Scientist: The target is a PaaI family thioesterase from Rhodospirillales: MSLETPARSFIEAIITGAPLARKLGVTLTAVGSDTIELALPFSPGNVTVGETVHGGTIASLIDIAGAGLSTLAADPARHTRGSTSSLVINYLRPANGVDLAAKGTILRAGRDTVISEIEVAGPDGKLVAKGTVTSRLA

The starting design is a nanobody, numbered sequentially along its chain: QVQLQESGGGLVQPGGSLRLSCIASGRTSSLLLMGWFRQVPGKERTFVSGILLSLGSTYYVNSVKGRFTISRDRAKNTVYLQMNSLKPEDTAVYYCAAARGVDDFDYWGQGTQVTVSS

How does it sit?

Colleague: All structures and outcomes here are computed predictions, not measurements, and real binding may differ. The nanobody's CDR3 loop meets target Thr5 through Arg8, plus Ile11 and Val31. CDR1 and CDR2 cover the target helix bearing Phe10 and Ile14, and CDR2 also reaches the stretch from Thr71 to Arg81. Each candidate makes swaps in the best nanobody so far, the template.

Scientist: What does Met34Ser/Phe105Gln do?

Colleague: Met34 grazes target Phe10, and Phe105 in CDR3 rests on target Pro6 and Ala7. The candidate underperforms in silico, with no reliable pose. Two polar replacements may cost hydrophobic packing.

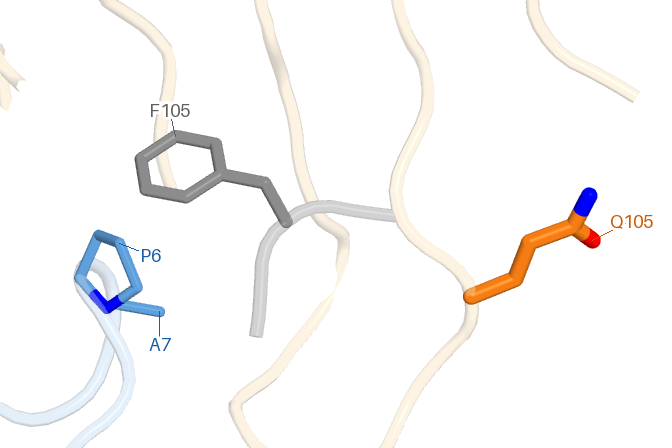
Phe105Gln is overlaid by target Pro6 and Ala7, with the old side chain gray, the new orange and the target blue. Only one of the repeated predictions is pictured each time, with dashes for its possible hydrogen bonds; the discussion ignores those that don't recur across predictions.

Scientist: And Leu33Tyr/Phe105Leu?

Colleague: Leu33 in CDR1 lies against target Phe10 and Ile11, and Phe105 against Pro6 and Ala7. This is a poorer predicted binder, and its placement is uncertain. Tyrosine might crowd the helix, or leucine might cover less than the ring does.

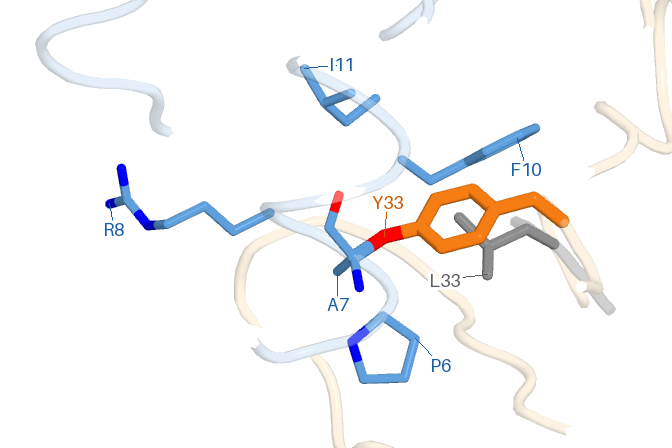
Leu33Tyr appears with target Ala7, Phe10 and Ile11.

Scientist: What about Leu55Ser/Gly101Asp?

Colleague: Leu55 in CDR2 touches target Thr71, Ala74, His79, Thr80 and Arg81, while Gly101 skims target Ala7. The modelled interface deteriorates, leaving no trustworthy pose. Serine may be too small for that broad patch, though aspartate could also disturb CDR3.

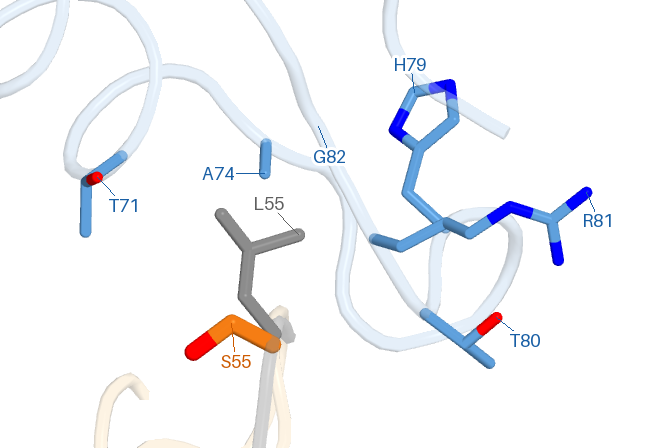
Leu55Ser is overlaid near target Thr71, Ala74 and Arg81.

Scientist: How does Gly50Lys/Asp103Asn fare?

Colleague: Gly50 just reaches target Phe10, and the backbone of Asp103 hydrogen-bonds to target Thr5. It underperforms in silico and cannot be placed confidently. Asparagine could keep a backbone bond, so I suspect the lysine's charge near Phe10, although neither swap is isolated.

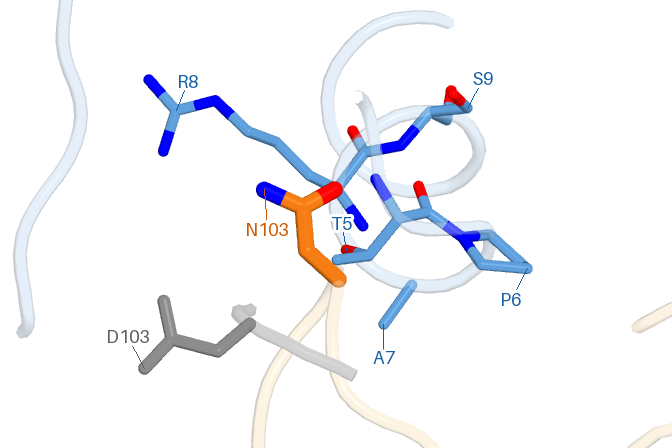
Asp103Asn is overlaid beside target Thr5 through Ser9.

Scientist: What happens with Ser54Lys/Ser57Trp?

Colleague: These CDR2 serines touch target Ala74 and Ile14, respectively. The result is a poorer predicted binder without a dependable pose. Either larger side chain may be hard to accommodate.

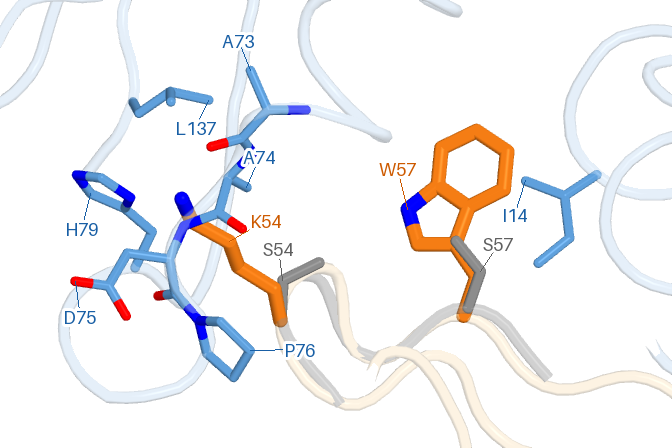
Ser54Lys/Ser57Trp is overlaid near target Ile14, Ala74 and Pro76.

Scientist: And Ile51Leu/Leu53Ile?

Colleague: Ile51 brushes target Phe10, and Leu53 brushes target Pro76. The pair underperforms in silico. No clear pose emerges, and such faint original contacts do not explain the loss.

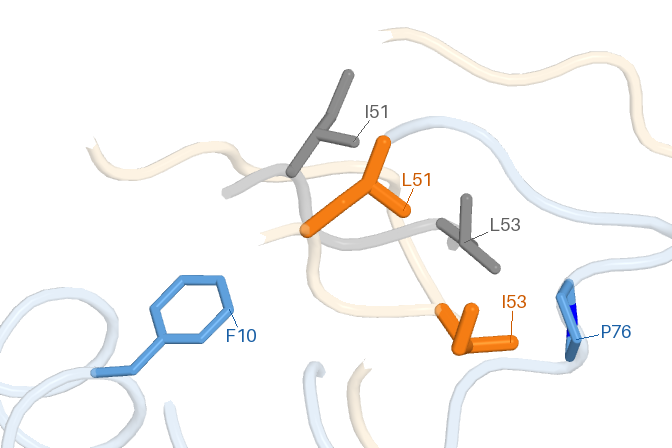
Ile51Leu/Leu53Ile appears with target Phe10 and Pro76.

Scientist: What comes of Ser54Phe/Phe105Met?

Colleague: Ser54 sits against target Ala74, and Phe105 against target Pro6 and Ala7. The modelled interface deteriorates, and the new contacts are uncertain. Position 54 may have little room, or flexible methionine may replace a flat ring poorly.

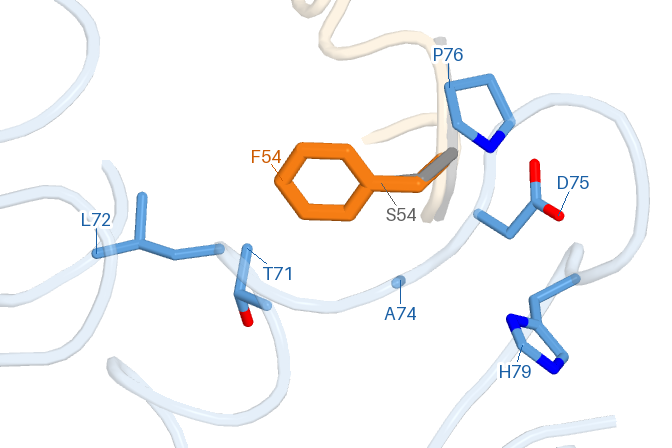
Ser54Phe is overlaid beside target Ala74, Asp75 and Pro76.

Scientist: How about Met34Ile/Tyr59Val?

Colleague: Met34 grazes target Phe10, while Tyr59 in CDR2 covers target Phe10 and Ala13. This candidate outperforms the start in silico and becomes the template. Ile34 stays marginal, and Val59 adds target Ile14 to those two contacts. That hydrophobic contact may help, or isoleucine may support the nanobody's core.

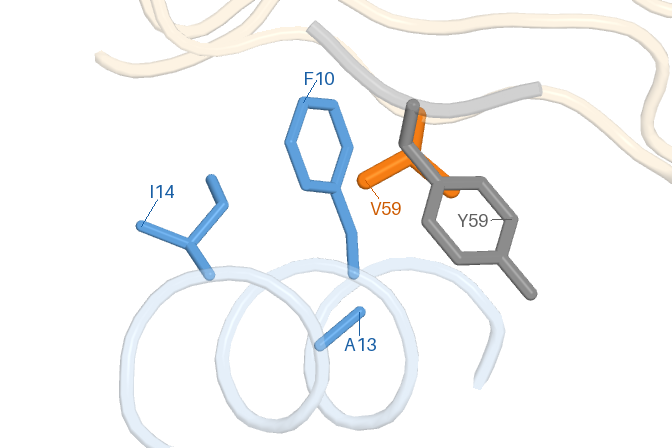
Tyr59Val appears with target Phe10, Ala13 and Ile14.

Scientist: What does Gly50Phe/Ser57Glu do?

Colleague: Gly50 lightly touches target Phe10, and Ser57 meets target Ile14. Predicted binding is about unchanged, so the template stays. The pose shifts, with Phe50 on target Pro6, Ala7 and Phe10, and Glu57 on Phe10. Nanobody Leu33 loses target Ala7 and Phe10, so gains and losses may cancel.

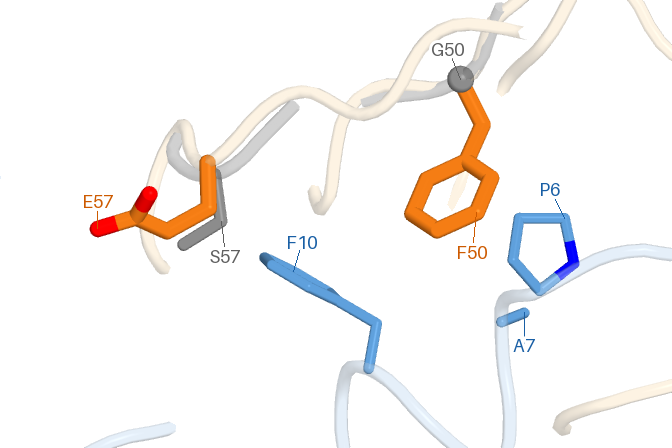
Gly50Phe/Ser57Glu appears with target Pro6, Ala7 and Phe10.

Scientist: And Leu55Phe/Ser57Tyr?

Colleague: Leu55 occupies the target patch around Thr71, Ala74 and Arg81, and Ser57 touches target Ile14. The modelled interface improves greatly, making this the template. Phe55 gives up target His79 but adds Gly82 and Leu137, while Tyr57 keeps Ile14. Nanobody Val102 also gains target Leu72. The rings probably fill these surfaces more fully, though their contributions cannot be separated.

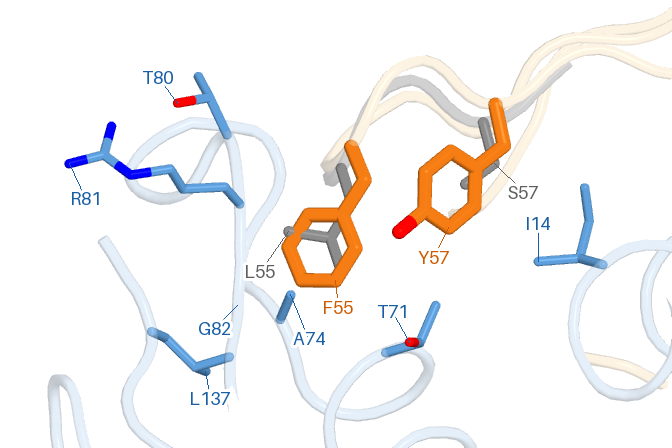
Leu55Phe/Ser57Tyr appears with target Ile14, Thr71, Gly82 and Leu137.

Scientist: What about Gly50Trp/Phe55His?

Colleague: Gly50 skims target Phe10, and Phe55 spans target Thr71, Ala74, Thr80 through Gly82, and Leu137. This is a far poorer predicted binder, with no reliable placement. Histidine may be too polar for the patch, or tryptophan too bulky at position 50.

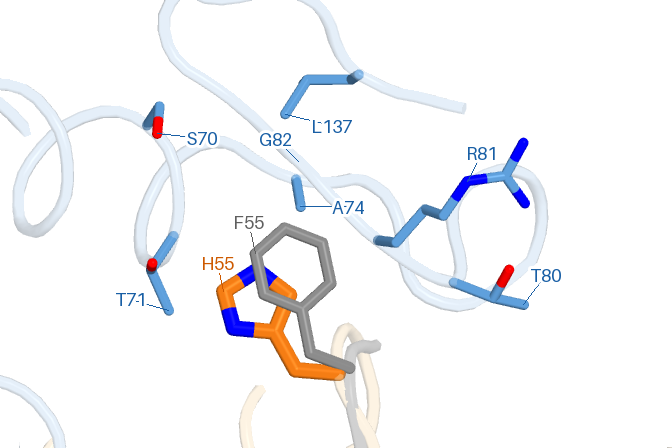
Phe55His is overlaid near target Thr71, Arg81 and Leu137.

Scientist: How does Leu52Trp/Phe55Ser fare?

Colleague: Leu52 in CDR2 leans on target Phe10, and Phe55 fills the patch around target Ala74. The candidate underperforms badly in silico, its pose unresolved. Serine presumably forfeits the ring's packing, and tryptophan may crowd the helix.

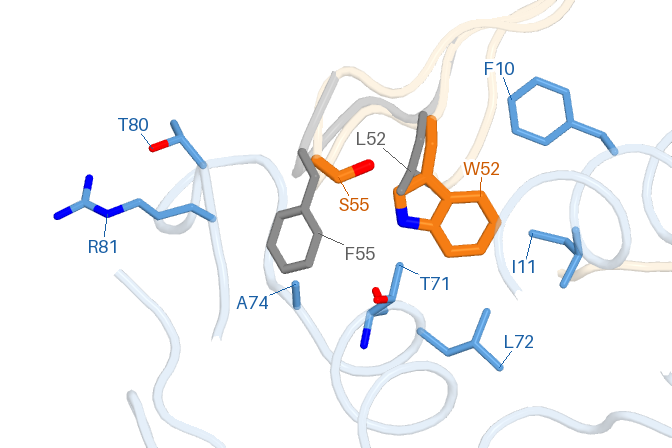
Leu52Trp/Phe55Ser is overlaid near target Phe10, Thr71 and Ala74.

Scientist: What happens with Gly101Ala/Asp103Val?

Colleague: In CDR3, Gly101 brushes target Ala7, and Asp103 bonds through its backbone to target Thr5. The modelled interface deteriorates sharply. Ala101 makes no consistent contact, and Val103 loses the hydrogen bond and only grazes Ala7. Nanobody Val102 also loses target Leu72, suggesting that the swaps alter the loop's shape.

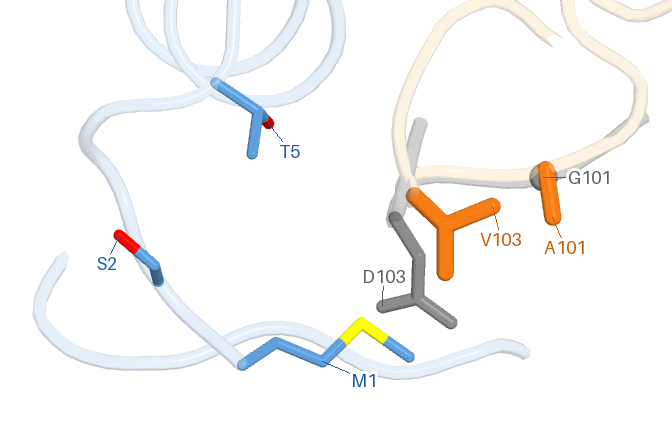
Gly101Ala/Asp103Val appears with target Met1, Ser2 and Thr5.

Scientist: And Phe55Leu/Phe105Arg?

Colleague: Phe55 covers the patch around target Ala74, and Phe105 covers target Pro6 and Ala7. In silico, this underperforms by a wide margin. The nanobody shifts, Leu55 retains only target Ala74 and Arg81, and Arg105 finds no lasting partner. Removing both rings probably loosens two separate footholds.

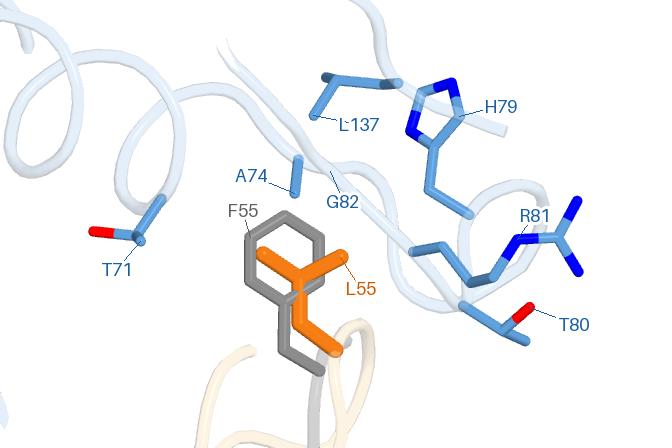
Phe55Leu appears with target Ala74, Arg81 and Leu137.

Scientist: What comes of Val59Ile/Val102Ile?

Colleague: Val59 touches target Phe10, Ala13 and Ile14, while Val102 nestles among target Ile11, Val31, Gly32 and Leu72. The result is a poorer predicted binder. Ile59 loses Ile14, and Ile102 loses Leu72 while gaining packing and a backbone hydrogen bond with target Arg8. Valine may fit better at 102, but either swap could be responsible.

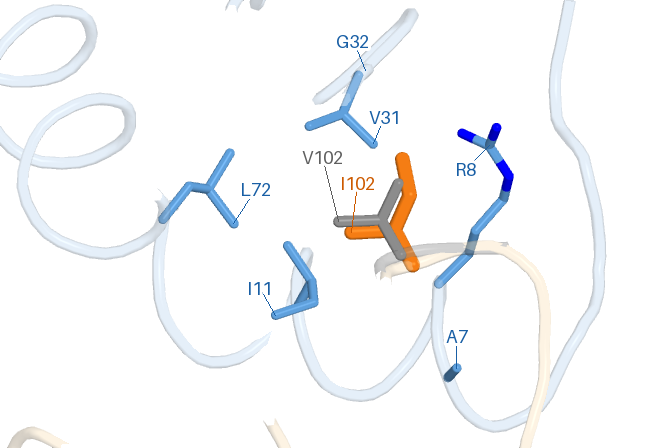
Val102Ile appears with target Arg8, Ile11, Val31 and Leu72.

Scientist: How about Leu31Glu/Val59Tyr?

Colleague: Leu31 in CDR1 just reaches target Pro76, and Val59 lies on target Phe10, Ala13 and Ile14. This is a better predicted binder and becomes the template. Glu31 remains peripheral, and Tyr59 keeps Phe10 and Ala13. Nanobody Leu52 trades target Phe10 for Ile14, and framework Phe47 gains target Pro6. Glutamate may suit an exposed edge, but the contacts offer no clear explanation.

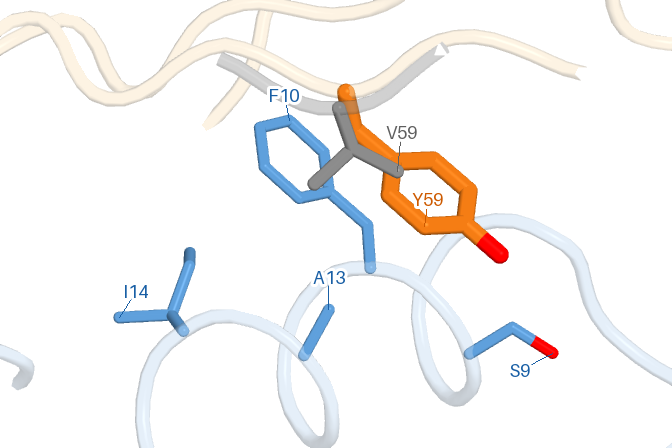
Val59Tyr appears with target Phe10, Ala13 and Ile14.

Scientist: Which design is best overall?

Colleague: That one, a far better predicted binder than the start, with a confidently modelled interface. It carries Leu31Glu/Met34Ile/Leu55Phe/Ser57Tyr, with position 59 back to tyrosine: QVQLQESGGGLVQPGGSLRLSCIASGRTSSELLIGWFRQVPGKERTFVSGILLSFGYTYYVNSVKGRFTISRDRAKNTVYLQMNSLKPEDTAVYYCAAARGVDDFDYWGQGTQVTVSS

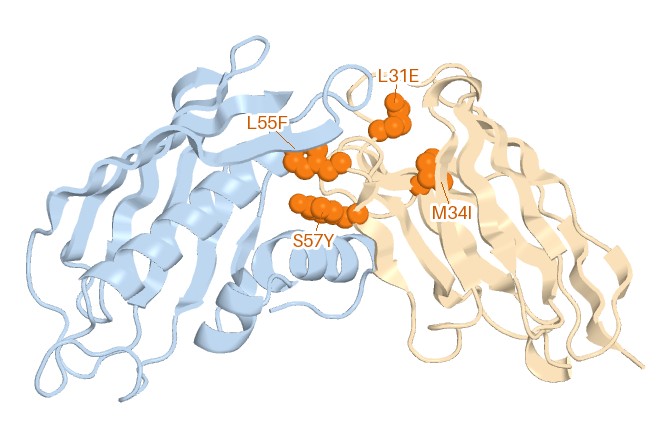
The final complex shows the target pale blue, the nanobody pale orange and side chains that differ from the start as orange spheres.

Scientist: So what does this target want from a binder?

Colleague: The predictions favor mostly hydrophobic coverage of two surfaces. The target patch of Thr71, Ala74 and Thr80 through Gly82 takes a nonpolar ring, nanobody Phe55. Along the target helix, Pro6 and Ala7 take the ring of Phe105, Phe10 and Ile11 take aliphatic Leu33, and Ile14 takes Leu52 and Tyr57. Either tyrosine or valine at nanobody position 59 covers target Phe10 and Ala13. Compact Val102 fits among target Ile11, Val31 and Leu72, while nanobody Arg74 and Asp104 hydrogen-bond to the target backbone at Pro76 and Ala7, respectively.

They disfavor small or polar residues at nanobody position 55, replacing Phe105, bulk at 54 and changes to CDR3 positions 101 through 103. Because every swap comes paired with another, each single-position preference remains an inference.